A phenylalanine sits on a loop at one side of our site, next to a glycine and a leucine. Across from it, a helix offers backbone groups and a glutamate, with aspartates nearby. The target was a Bet v I/Major latex protein domain-containing protein from leotiomyceta, possibly just one domain of it.

Here is the target: MSKSSLVHYTTVTRDVDAPIGELWGLVAGFGAEKAWYPGAISVSLEGFGLGSIRTFDYVYPAGKNKGKRYTFSEELTECDASKHSMTFRVRRPDYPDMIAFGTTVLDSLGPNKSRFRWIAEGSPLPDEYMAVLREDLDERFDRLIVAMANQLVKDD

And here is the starting design, an 88-residue minibinder: HSYEEIYKIILNSIKQLKDFIKQLFKDYRNGLMKKKRVLAVVYQYLFAVQQMLDDLEKDSSSGISKEELEKLEKEFEELKKEYDKIKQ

Predicted structure:
């Protein structure tokens, strides 16, 4: 399925009090997410650069699914460091037939402020599955952006 | 993957890392990324590439030619020089 036939799942936007390069350093560390990613029990990387696959052993750290554990993977499909943008193909066992992509895009709002957008899109799903997925992704992306912001404060 | 495919994957990955590192250095030069962050990200990737090259060199059953291995090592050495410039 080409990307042009995908539907939008959700976009989570947060402004982060950090220089864009600092935030990009966490995003672009594909496979090093164990340091900051809430719920990651382990992360492994197969390959590197475009086509590399990060695999998470993951437990929901909060929300209605707290304590549920599963393994999912993400393949790096696009990366443009000059635009601070990264796209990855997501494979989750709870949606085995889903074609899904995540995109993280950073925009500078000033020397110490950045806008983080986390965009999810993929194959059409039945409405009840779509509603469940959107809620899950909204909570997950917000938690991840906050965790990265907190990690940058901690590293200062 | 065949060994020819592995060679192409590694070579392409090194070329991608060169462009990636160049853009990190741009952020660093513009005051948008701290030296510590640049070094940490680049070191992670250099370590991964070094491990892959070491494994490939030790694999006596590999189909990779001496010339192909030397080309990969040359491209990788160029990456290490960029890291060393920042580390100084």
């Amino acid at each position: 399925m080409s990307k042009s036939s995908l539907v939008h799942y959700t976009t989570v936007t947060r402004d982060v009090d950090a220089p864009i390069g600092e935030l990009w350093g966490l995003v672009a560390g594909f496979g090093a997410e164990k340091a900051w990613y809430p719920g990651a029990i382990s992360v492994s990387l197969e390959g590197f650069g475009l086509g590399s696959i990060r695999t998470f052993d993951y437990v929901y750290p909060a929300g209605k699914n707290k304590g549920k554990r599963y393994t999912f993977s993400e393949e790096l499909t696009e990366c443009d460091a000059s635009k601070h943008s990264m796209t990855f193909r997501v494979r989750r066992p709870d949606y085995p037939d889903m074609i899904a992509f995540g995109t993280t895009v950073l925009d500078s709002l000033g020397p110490n402020k950045s806008r983080f957008r986390w965009i999810a899109e993929g194959s059409p799903l039945p409405d009840e599955y779509m509603a469940v997925l959107r809620e899950d992704l909204d909570e997950r992306f917000d938690r991840l952006i906050v965790a990265m912001a907190n990690q940058l404060v901690k590293d200062d | 993957h065949s060994y020819e495919e592995i060679y192409k994957i590694i070579l392409n990955s090194i070329k991608q890392l060169k462009d990636f590192i160049k853009q990190l250095f741009k952020d660093y030069r513009n005051g948008l990324m701290k030296k510590k962050r640049v070094l940490a990200v680049v070191y992670q990737y250099l370590f991964a590439v070094q491990q892959m090259l070491d494994d490939l060199e030790k694999d006596s059953s590999s189909g990779i030619s001496k010339e192909e291995l030397e080309k990969l090592e040359k491209e990788f050495e160029e990456l290490k020089k960029e890291y060393d410039k920042i580390k100084q």

None of these binders was made or assayed, so every structure and binding effect you will hear about is a prediction.

At the start, the binder's first two helices met that phenylalanine, target F48, while the loop between them lay against target I20, G21 and E22. Each variant put mutations into the working design, the best binder so far, and was compared with it.

In the L32N+M33Q variant, the binder's predicted hold on the target was far weaker. Binder L32 had rested against target I20, hydrogen-bonding backbone to backbone with G21 and E22, while binder M33 covered G21. The variant could not be placed reliably. Two polar amides may have suited this close-fitting patch poorly.

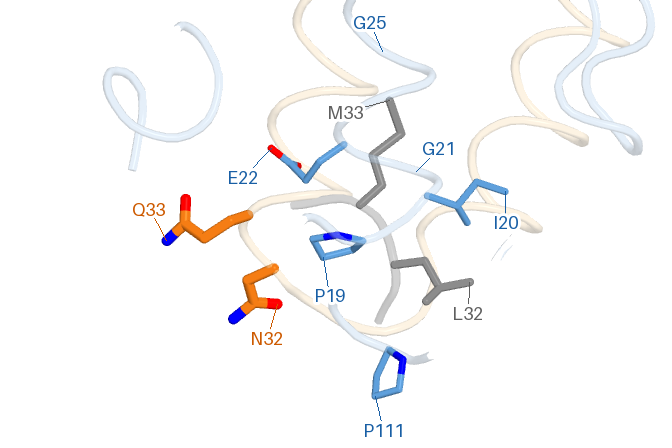
L32N+M33Q is laid onto the earlier pose near target I20, G21 and E22, with old side chains gray, new ones orange and target residues blue. Here and below, any dashes link polar atoms that lie close in one sampled model; the text follows the consensus of the predictions, so the two can differ.

The V41A+Y45L form was predicted to perform worse than the working design. Binder V41 had covered target G25, which alanine scarcely reached. Binder Y45 had hydrogen-bonded to the backbone of target A28 and F30, whereas leucine, with no hydroxyl, made no lasting contact. Either loss could have mattered.

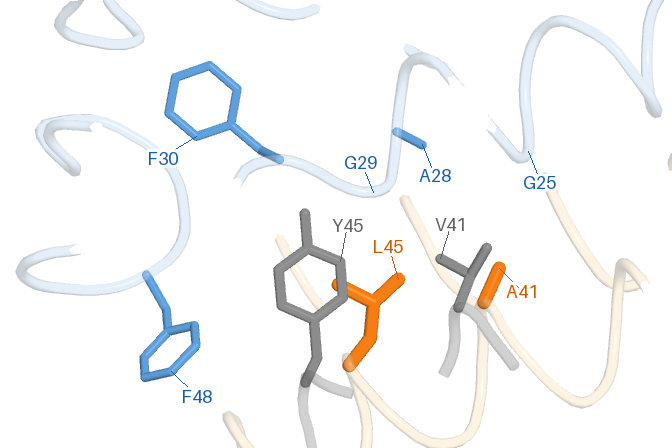
V41A+Y45L is shown with target G25, A28, F30 and F48.

For D27L+M33R, modelled binding deteriorated sharply, and no dependable pose emerged. Binder D27 had touched target G21 and hydrogen-bonded to H84, a bond that a leucine side chain cannot make. Arginine also brought charge to where binder M33 had met G21, so I cannot separate the effects.

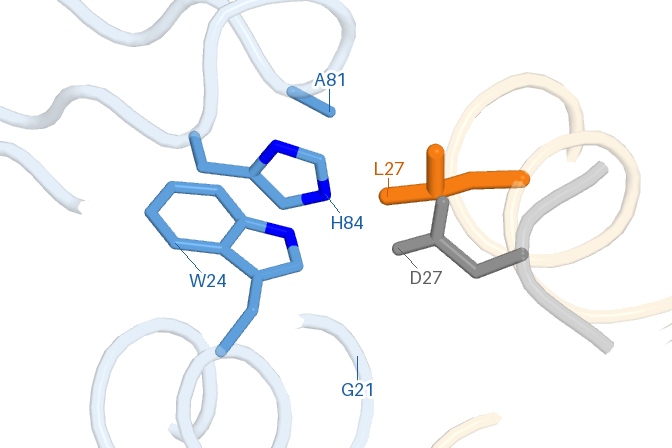
D27L is laid onto the earlier pose beside target G21, W24 and H84.

With L32H+M33E, the computed hold was much weaker. Nonpolar side chains against target I20 and G21 gave way to polar ones, and the placement became uncertain. The new glutamate may also have been unwelcome near acidic target E22.

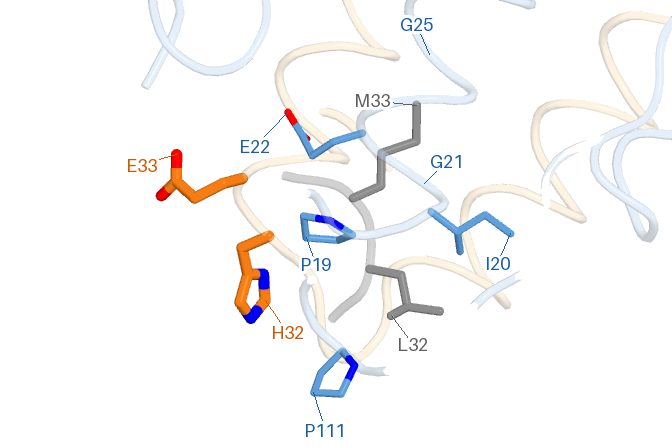
L32H+M33E is overlaid on the earlier pose near target I20, G21 and E22.

Q23S+L24R was predicted to perform far worse than the working design. Binder Q23 had lain against target A81 and S82, and binder L24 had grazed target W24. Serine has less reach, and arginine is costly to bury, but without a trustworthy pose these remain guesses.

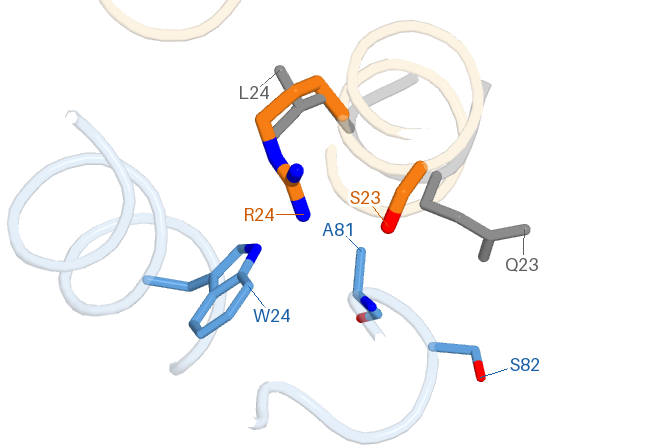
Q23S+L24R appears with target W24, A81 and S82.

For D27T+L32Y, predicted binding fell steeply, again without a reliable pose. Threonine removed the carboxylate that had partnered target H84, and tyrosine put a broad ring where leucine had fitted against target I20. Either could have unseated the binder.

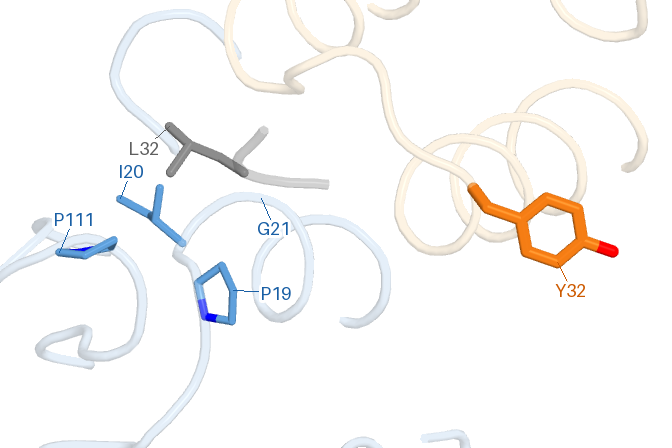
L32Y is superposed on the earlier pose by target P19, I20, G21 and P111.

In the R37K+V41G variant, the modelled hold was weaker. Binder R37 had formed salt bridges with target E22 and D155 and touched G25, but lysine kept only E22. Glycine at binder position 41 also let go of target G25. A glycine in the target has no side chain to offer, so the binder probably has to supply the bulk.

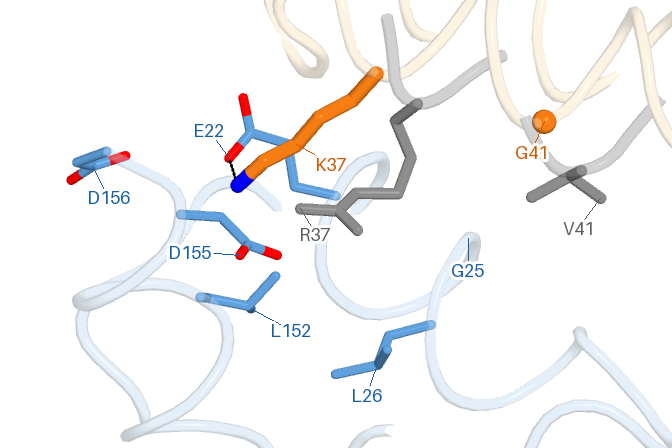
R37K+V41G is shown with target E22, G25 and D155.

M33V+V49M was predicted to outperform the working design, and it took over that role. Binder V33 touched target E22 as well as G21, while M49 gave up the contact that valine had made with target F48. Binder Q16 and F20 also reached target C79, and binder Q23 reached H84. A compact nonpolar residue may suit the loop, though neither mutation was tried alone.

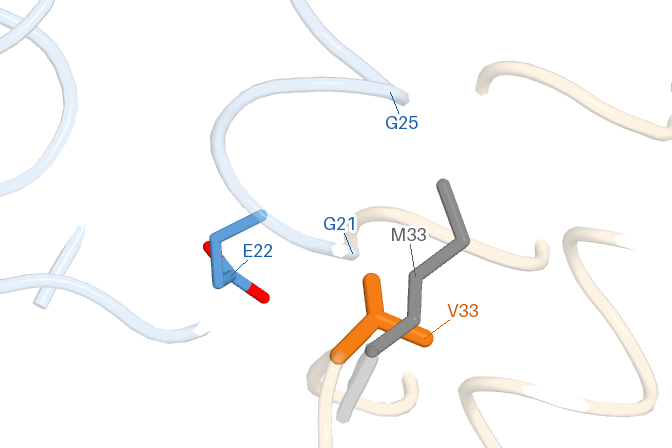
M33V is shown beside target G21, E22 and G25.

For V33Q+M52S, computed binding deteriorated badly, leaving no credible pose. Glutamine replaced the valine against target G21 and E22, and serine replaced a methionine that had touched target F48. Both swaps traded greasy surface for polar groups, a plausible cause.

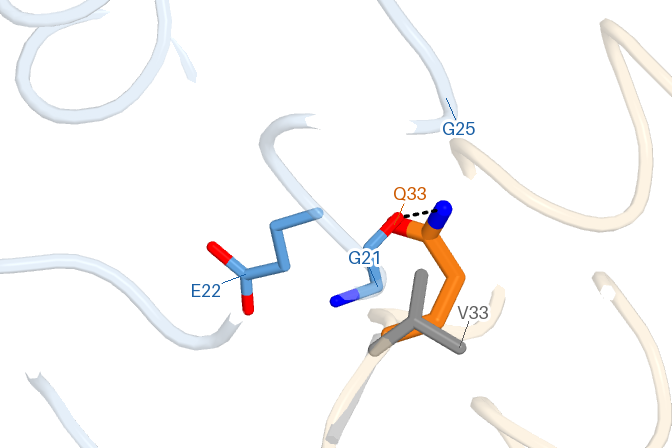
V33Q appears with target G21, E22 and G25.

With Q16R+K36G, the predicted hold was far weaker and the pose uncertain. Binder Q16 had lain against target L50 and C79, where a charged arginine might fit poorly. Binder K36 had no regular partner on the target, but glycine could have loosened the second helix.

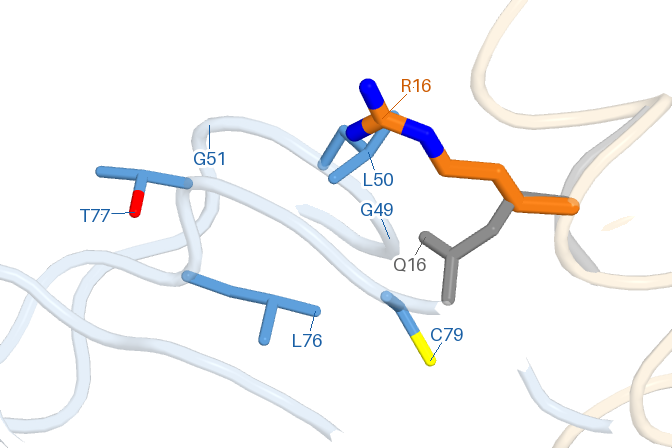
Q16R is laid onto the earlier pose near target L50 and C79.

The N12Q+K34R form performed better in the prediction and became the working design. Binder K34 had touched target E22, hydrogen-bonded to it through the backbone and formed a salt bridge with D156. Arginine kept all that, adding a salt bridge to target E22 and hydrogen bonds to the backbone of L152 and D155. Binder Q12 only brushed target L50, which N12 had not steadily reached. I suspect arginine's branched, hydrogen-bonding tip mattered more.

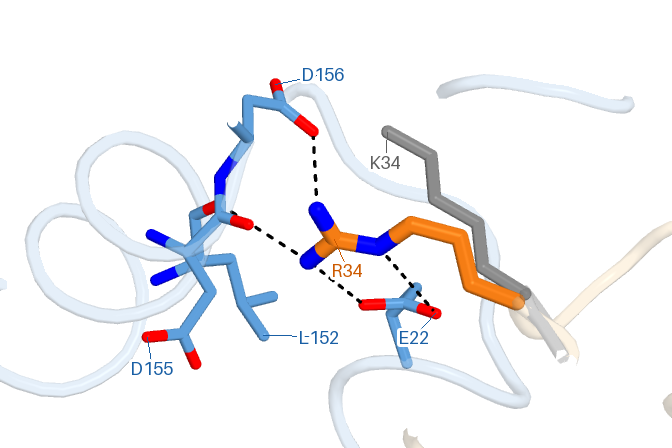
K34R is shown among target E22, L152, D155 and D156.

For L32N+Q44Y, expected binding dropped sharply. Binder N32 kept the backbone bonds and the contact with target I20, but lost leucine's reach to P19 and P111. Binder Y44 still bonded to the backbone of target F30 but lost glutamine's contact with F48. Every replacement of L32 had accompanied a large predicted loss, suggesting that its side chain mattered, although each came with a second mutation.

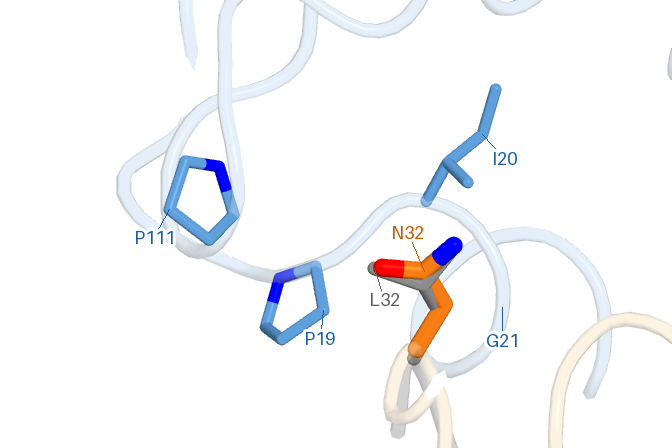
L32N is shown with target P19, I20, G21 and P111.

In the S13N+F20V variant, the predicted hold was stronger, making this the working design. Binder S13 by then only skimmed target L50. Asparagine hydrogen-bonded to the backbone of target F48 and L50 and nestled against G49 and L50. Meanwhile, binder F20 had pressed on target W24, A28, F30, C79 and A81, a patch that valine touched only lightly. The new bonds may have outweighed that loss, or the smaller residue may have let the helix settle.

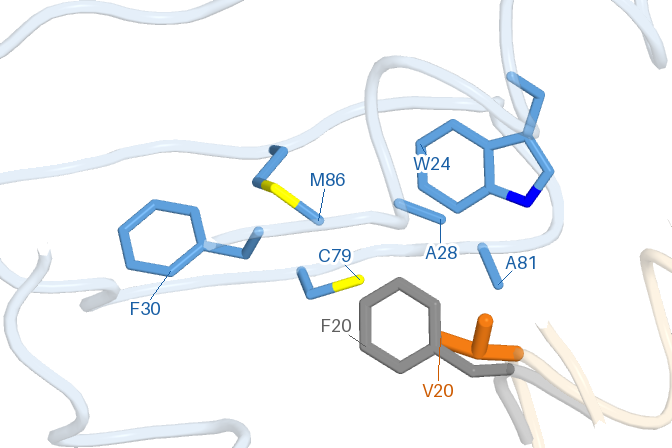
F20V appears with target W24, A28, F30, C79 and A81.

I14A+Q16L performed about on a par with the working design in the prediction, and was not kept. Binder position 14 made no steady contact either way, and L16 met target L50 and C79 just as glutamine had. Position 16 apparently did not need an amide.

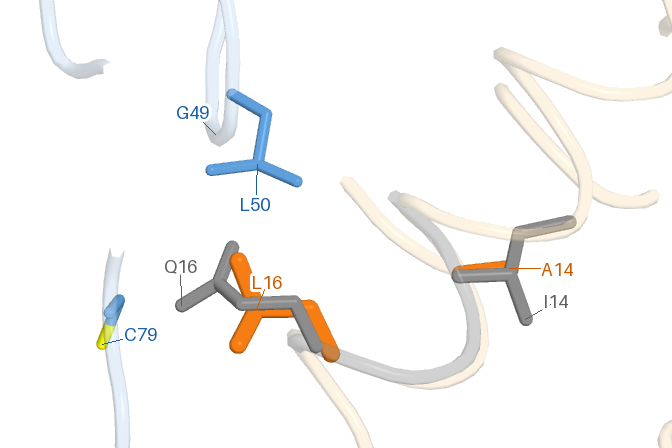
I14A+Q16L is shown with target G49, L50 and C79.

For R34K+M52T, modelled binding declined. Lysine kept the backbone bond to target E22 and the salt bridge to D156, but lost the salt bridge to E22 and the bonds to the L152 and D155 backbone. Binder T52 actually met target F48 more closely than methionine had. This mirrored the earlier K34R variant and again pointed to arginine, without isolating it.

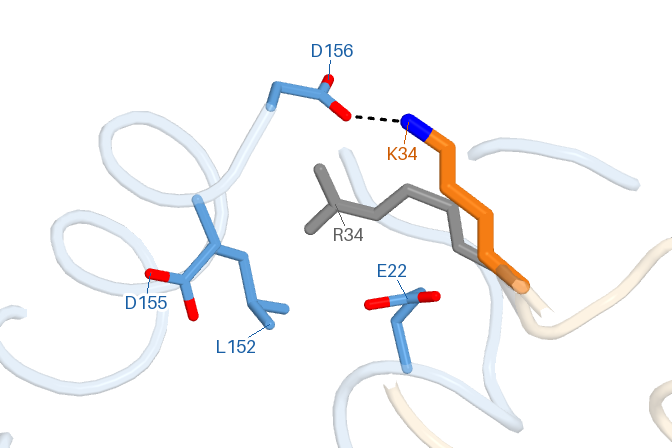
R34K is shown among target E22, L152, D155 and D156.

The best design overall therefore carried N12Q+S13N+F20V+M33V+K34R+V49M. It was predicted to bind far better than the start, with a confidently modelled interface.

Here is its sequence: HSYEEIYKIILQNIKQLKDVIKQLFKDYRNGLVRKKRVLAVVYQYLFAMQQMLDDLEKDSSSGISKEELEKLEKEFEELKKEYDKIKQ

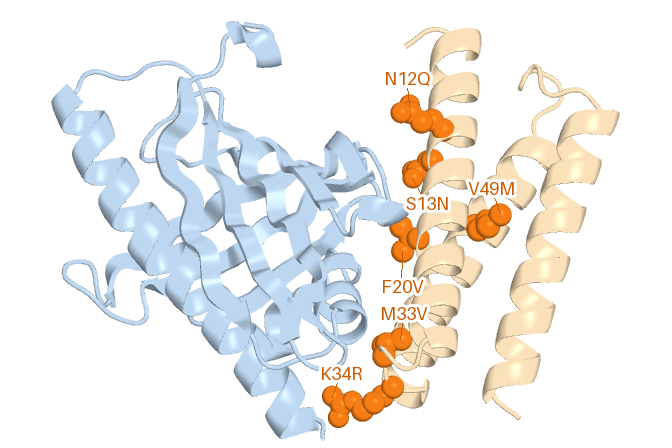
The whole final complex has the target in pale blue and the binder in pale orange, with side chains that differ from the start as orange spheres.

So what does this target want? Remembering that mutations always came in pairs, the predictions favor a binder loop whose backbone pairs with target G21 and E22, with leucine at 32 and a compact nonpolar residue at 33. They favor arginines at binder 34 and 37 facing target E22, D155 and D156, and aspartate at binder 27 for target H84.

Along the helices, they favor binder N13 bonding to the backbone of the target's F48 loop, with binder L17, Q44 and Y45 around the ring. Binder V41 should cover target G25, binder Y45 should reach the A28 backbone, and binder Q23 and L24 should stay against target A81 and W24. Binder position 16 accepted glutamine or leucine, and position 20 did not need an aromatic ring.

The predictions argue against polar or charged replacements at binder 32 and 33, lysine in place of either arginine, and shrinking V41. More tentatively, they discourage arginine at binder 16 or 24 and glycine in the second helix.